# Side-chain changes in an antibody Fv against a Bacillus PqqD family protein

The target was a small PqqD family protein from Bacillus. The modelled site was mostly helical, with hydrophobic and charged side chains close together.

Target sequence: MLRILLNKDLLVYEENNEMILINMVKNKFYALDYMGTVIWKEIVREKNVKKIIEYICNEFNAEYQEVEDDILNFIFELKKAGVIKIA

Starting Fv: VH: QVQLVQSGAEVKKPGSSVKVSCKASGGSISDYTISWVRQAPGQGLEYLGWIAPLVGVVKYNEKFKGRVTITADKSTSTAYMELSSLRSEDTAVYYCARAEWNTSYNHLGLDYWGQGTMVTVSS VL: DVVMTQSPLSLPVTLGQPASISCRSSQSLLGFRGDNSLYWFQQRPGQSPRRLIYKASNRASGVPDRFSGSGSGTDFTLKISRVEAEDVGVYYCMQSKPRPPTFGQGTKLEIK

Structure prediction before any mutation:
């Protein structure tokens, strides 16, 4: 039942299907490649971690277990970068 | 830099249980995943399981069929691995290792290892 | 479980010469994000394992640049461009894509 809360002081810049997320409070930015950008857009749309995993499994025809590990690592990286909070 | 410090060596009888601790100093285990790996004398490495304390996720190697319990205490930054119904083939050095989180969206990589805890099972 | 097969299991090497260790997985380690969940570890005599390479080709912090990893899918290689005395030990590959993570048998590197 994890929920993702977006940092309200985040600026987003997107070009060529890649993204830069800027944490204005910490004055840091975090670059996303194509796949990171796809996952981020789903996080913005759907904040329930289980539903995010299910979406990615369906979108990429990937096994739940493989996606779960990748998404959890990605979410922890975003949390450590101050881009999201976990509730 | 986070260090992982494990509890001391143990000698156990068959049929008993052992609980090994792994304390993260210089940081919080809430920001990492902790994995457990063992190595029998003169043998290779065998993965037991991992915990992500922040989200409460624990995963086990099914080979151990409920003999392994992995927990964490966030307030003390300590992870635990308990192995029950010990047999002589469980004699090994037990390691905890931190799973790497970095900006490359990586899977767990075991980027830092504890010093190891020797568990000897003998009659 | 994914079987990780290393070759050779024993690797005597002349000091200063290159060394190469192969690791093959029983199934592809290529993830949906395009990276390979393959890691290399070094265990010196009497020590805990130390990570050398993560995600097949990325050198871990503090690892000398004479170590490099390559490969994709099912076939991976660890190379040491010039072996030094401190490189003696056992080298393991590990996969972490499907659970449980599994290790190769180890390759014992010795100076001959």

Numbering is sequential along each chain. Binder residues are labelled heavy or light, and all others are the target's. Every structure here, like every gain, loss or tie, was computed rather than measured. Each step was compared with the template, meaning the best design up to that point.

## Light R33F

This change put an aromatic ring in CDR-L1. The starting Fv had no reliable docked position, so the arginine's contacts were unknown. Predicted affinity was reduced, and the template stayed. The variant could not be placed reliably either, leaving no structural explanation.

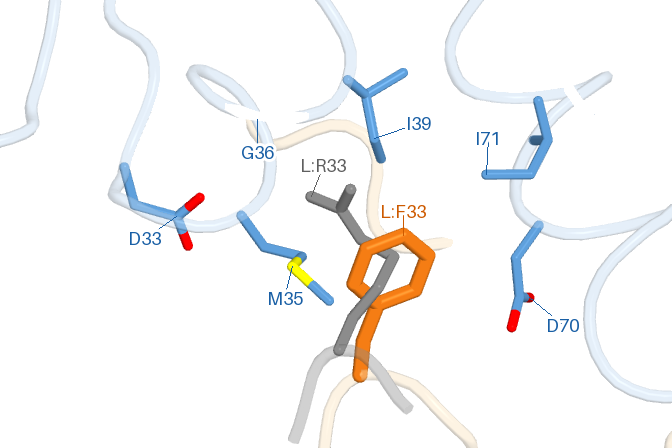
Light R33F near target M35 and D70, with the old side chain gray, the new one orange and target residues blue. These views use one predicted model apiece and draw its polar contacts as dashes; the text follows the consensus of the predictions, so the two can differ.

## Heavy H107K

Lysine replaced a CDR-H3 histidine whose contacts were likewise unknown. Against the template, the prediction came out better, and the change was kept. The complex now had a defined arrangement, although the lysine only grazed D70. Attraction to this acidic stretch may have helped.

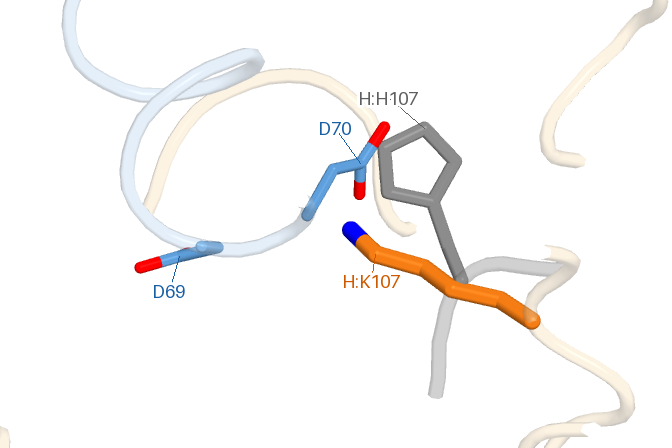
Heavy H107K beside target D69 and D70, with the old binder laid onto the new pose.

## Heavy A52I

This CDR-H2 alanine rested against F76. With isoleucine, the call on predicted binding was neutral, so alanine stayed. Isoleucine reached L72, N73 and F76, but heavy V55 lost I75 and F76, and heavy L54 traded K80 for K79. Gains and losses may have cancelled.

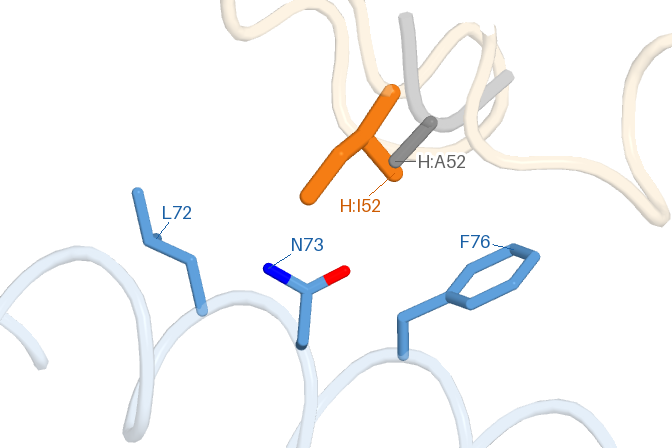
Heavy A52I with target L72, N73 and F76.

## Light R33H

The arginine now formed a salt bridge with D33 and lay against M35. Modelled binding by the histidine variant resembled that of the template, which was retained. Histidine kept only M35, suggesting that the D33 bridge contributed little here.

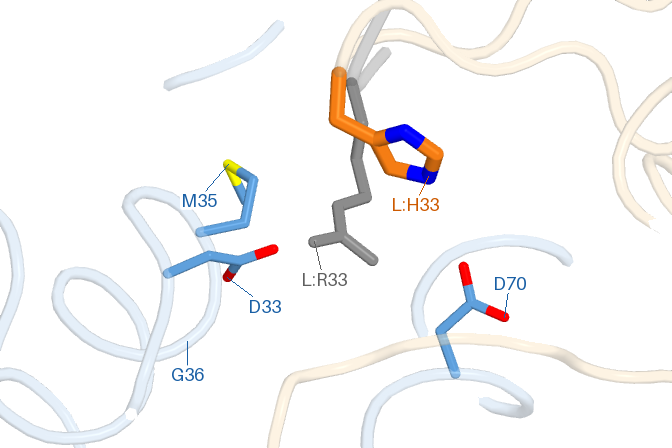
Light R33H near target D33, M35 and D70.

## Heavy K59R

This CDR-H2 lysine formed a salt bridge with E68. According to the model, arginine likely had no effect on binding, and lysine stayed. The bridge survived, so either cation seemed adequate. Elsewhere, light R99 gained contact with D69, while heavy T33 and heavy W101 lost hydrogen bonds to N73.

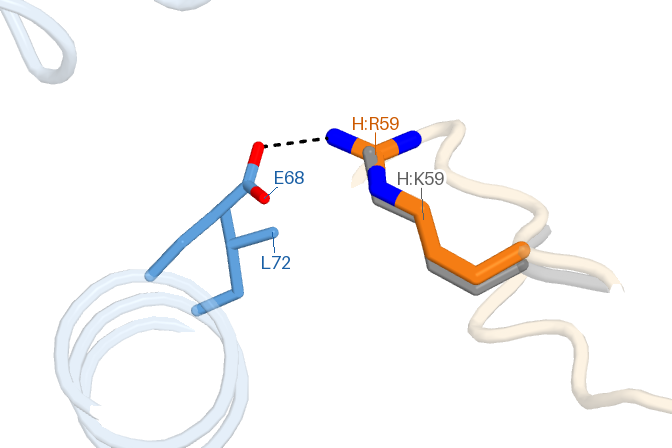
Heavy K59R with target E68 and L72.

## Heavy Y105E

This CDR-H3 tyrosine nestled among M35, I39, D70 and F74 and hydrogen-bonded to the I71 backbone. With glutamate, predicted binding went down, so tyrosine stayed. The variant had no dependable docking geometry. Glutamate probably could not fill the ring's largely hydrophobic niche, and D70 may have repelled it.

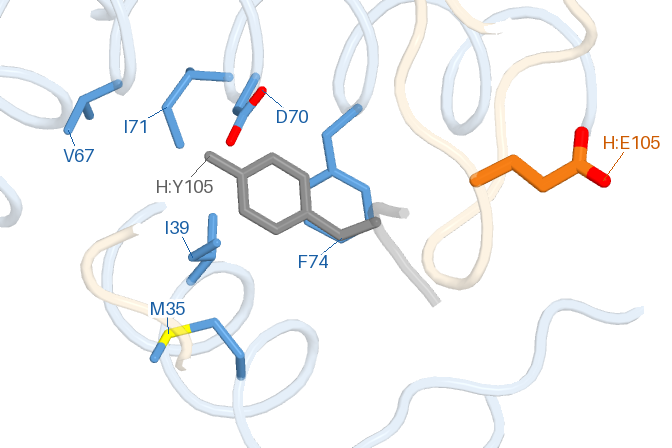
Heavy Y105E among target M35, I39, D70 and F74, with the variant laid onto the earlier design's pose.

## Heavy V55L

This CDR-H2 valine touched I75 and F76. Predicted affinity improved with leucine, which entered the template. Leucine held both contacts and added L72 and I86, so its longer reach likely covered the hydrophobic patch better. Heavy W50 also met L72, heavy L54 met K79, and light R99 gained a backbone hydrogen bond with Q65.

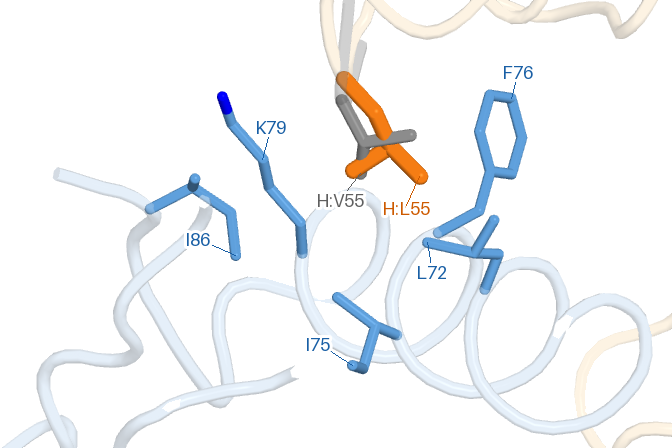
Heavy V55L with target L72, I75, F76 and I86.

## Heavy A52I and light P98L

Heavy A52 still touched F76, while light P98 in CDR-L3 had no consistent partner. Together, the changes were predicted to be better than the template, and both were kept.

The isoleucine contacted L72 and F76, and the leucine reached E63. Heavy W50 loosened from L72, and heavy L54 lost a backbone hydrogen bond with K79. Added packing plausibly helped, but heavy A52I had been tried alone only on an older template, so neither change can take the credit.

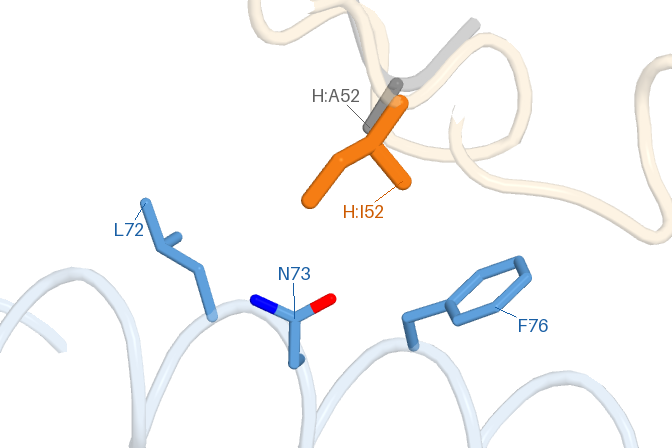
Heavy A52I with target L72, N73 and F76.

## Heavy W50L and heavy L54I

In CDR-H2, heavy W50 brushed D69, L72 and N73, while heavy L54 lay against F76, K79 and K80. The computed effect of the pair was unfavorable, and neither was kept.

Heavy L50 made no lasting contact, heavy I54 held only F76 and K79, and heavy I52 lost L72. Thinner packing may have outweighed a new salt bridge from heavy K107 to D69.

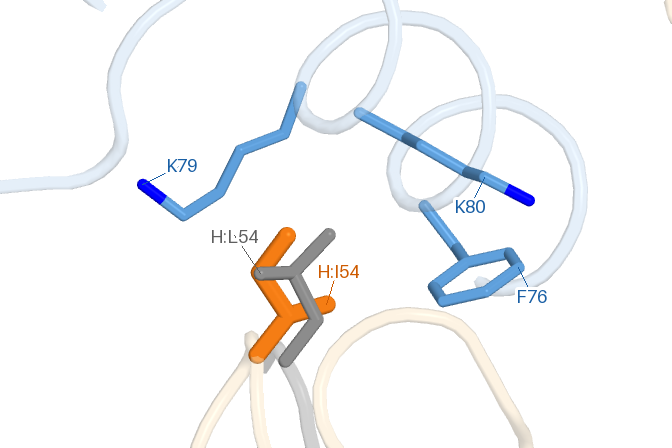
Heavy L54I with target F76, K79 and K80.

## Light R99K

This CDR-L3 arginine bridged both E68 and D69, and met Q65 through packing and a backbone hydrogen bond. Predicted binding by the lysine variant trailed that of the template, so arginine stayed.

Lysine kept only the backbone bond and the E68 bridge. Heavy K107 picked up D69, but heavy-chain contacts with L72, E77 and K80 were lost. Arginine's broad guanidinium group probably spanned the neighboring acids better.

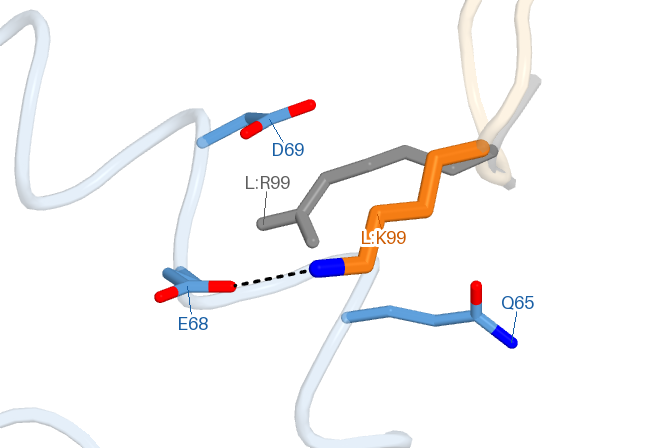
Light R99K with target Q65, E68 and D69.

## Heavy N106G

This CDR-H3 asparagine had no persistent target contact. By the model's account, glycine likely enhanced binding, and it joined the template.

Glycine had no steady partner either, but heavy T103 settled against F74 and E77, and heavy D31 against K80. Hydrogen bonds from heavy W101 to N73 and light R99 to Q65 disappeared. Glycine's backbone freedom may have let the loop sit more comfortably.

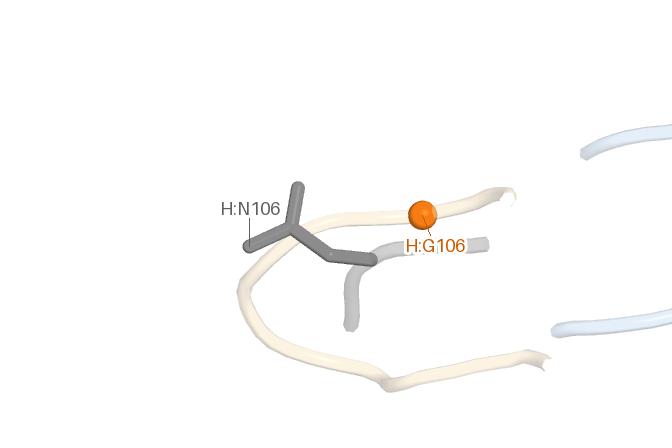
Heavy N106G, with no target residue close enough to draw.

## Heavy S104I and light L98I

Heavy S104 in CDR-H3 hydrogen-bonded to the A31 backbone, and light L98 touched E63. With both changed to isoleucine, expected binding stayed put, as did the template. Heavy I104 packed against A31, light I98 let go of E63, and heavy T103 lost E77. The new packing may have offset the losses.

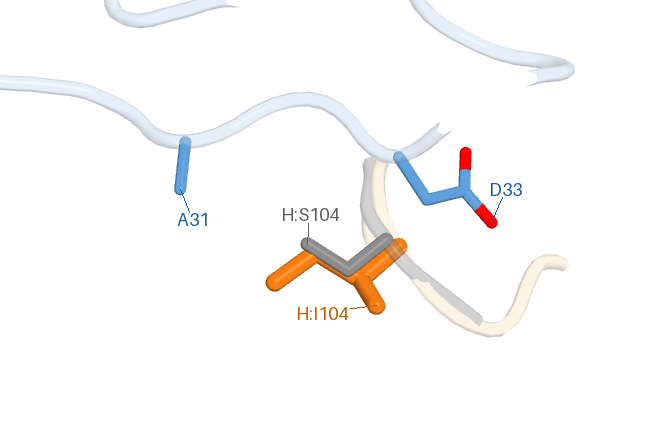
Heavy S104I with target A31 and D33.

## Heavy L54D, heavy W101G and heavy K107H

Heavy L54 touched F76, K79 and K80. In CDR-H3, heavy W101 covered D70, N73, F74 and E77, and heavy K107 by now bridged D69. Predicted affinity improved after the triple change, and all three were carried forward.

Heavy D54 stayed against F76 and K79 and added a salt bridge to the latter. Heavy G101 made a backbone hydrogen bond with K80, and heavy H107 contacted D69 and N73. Heavy T103 exchanged packing on E77 for hydrogen bonds, while heavy D31 lost its K80 packing and heavy T33 its N73 bond. Charge pairing and a less crowded loop could both have helped, but their effects were not separated.

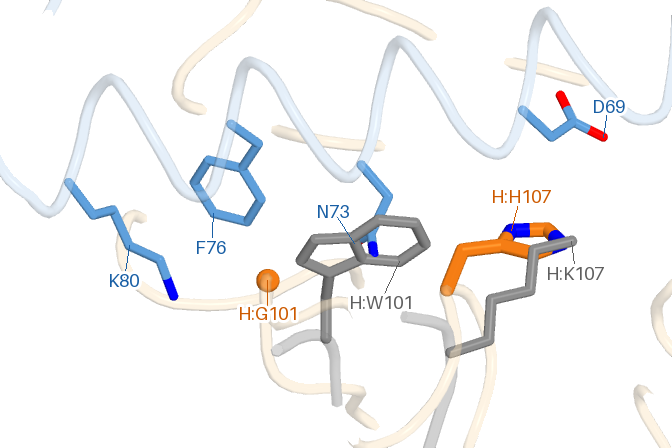
Heavy W101G and heavy K107H with target D69, N73, F76 and K80, with the old binder laid onto the new pose.

## Light R33W

In this template, the arginine lay against M35 and D70 and formed a salt bridge with D70. Tryptophan was predicted to be worse and was dropped. It touched M35, I39, D70 and F74, and heavy T33 regained N73, but the bridge vanished and heavy T103 lost F74 and E77. Broader packing apparently could not repay those losses.

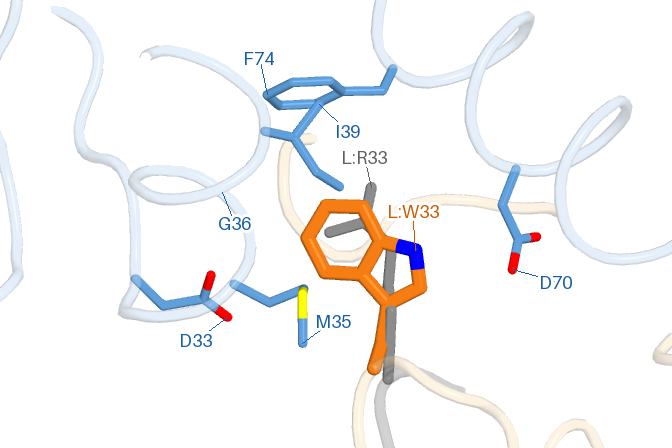
Light R33W with target M35, I39, D70 and F74.

## Light R33H

Histidine was tried again, this time replacing an arginine that touched M35 and paired with D70. The call on predicted binding was strongly unfavorable, and arginine stayed.

Histidine kept M35 and hydrogen-bonded to D70. Heavy T103 again lost F74 and E77, although heavy T33 gained N73 and heavy Y105 gained D33. The earlier tie suggests that a mostly uncharged histidine was tolerable when arginine's partner was D33, but costly once the interface had shifted toward D70.

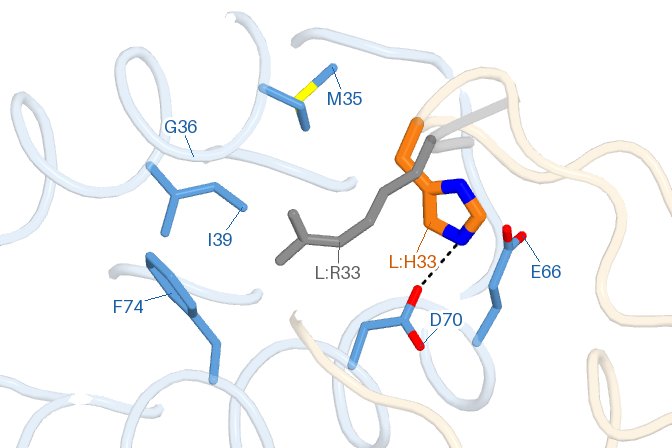
Light R33H with target M35, E66, D70 and F74.

## The best design

The best design came from the triple heavy-chain step and was predicted to bind far better than the start, with a confidently modelled interface. It carried heavy A52I, L54D, V55L, W101G and N106G, plus light P98L. Heavy position 107 had returned to histidine.

Final Fv: VH: QVQLVQSGAEVKKPGSSVKVSCKASGGSISDYTISWVRQAPGQGLEYLGWIIPDLGVVKYNEKFKGRVTITADKSTSTAYMELSSLRSEDTAVYYCARAEGNTSYGHLGLDYWGQGTMVTVSS VL: DVVMTQSPLSLPVTLGQPASISCRSSQSLLGFRGDNSLYWFQQRPGQSPRRLIYKASNRASGVPDRFSGSGSGTDFTLKISRVEAEDVGVYYCMQSKLRPPTFGQGTKLEIK

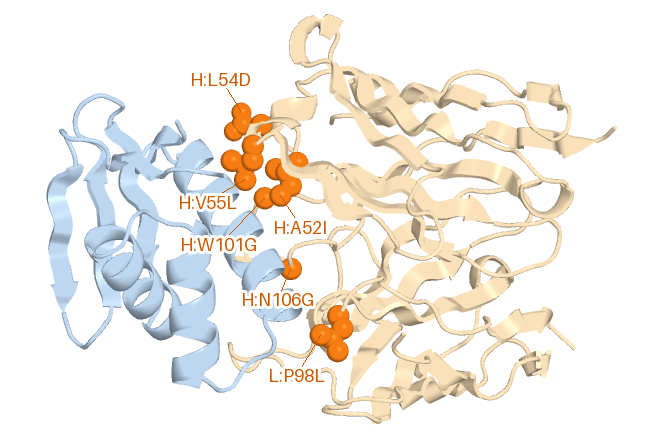
The final complex, with the target pale blue, the binder pale orange and side chains that differ from the start as orange spheres.

## What this target wants from a binder

The predictions favored cations along the acidic helix: light R33 at D70, light R99 across E68 and D69, and lysine or arginine at heavy 59 for E68. Nearby, light F32, which was never varied, spread over M35, I56, A62, E66, V67 and D70, while light K97 and light L98 touched E66 and E63.

Around L72, I75 and F76, they favored aliphatic side chains, supplied by heavy I52, L55 and V57, with heavy D54 meeting K79 at the edge. In CDR-H3, they favored glycine at heavy 106 and, as part of a combined change, at heavy 101, with heavy T103 bonding to E77.

They argued against glutamate at heavy 105, lysine at light 99, the heavy W50L and L54I pair, and replacing light R33 once it bridged D70. Touching more of the target did not guarantee better predicted binding, and a change tolerated in one template could be costly in another.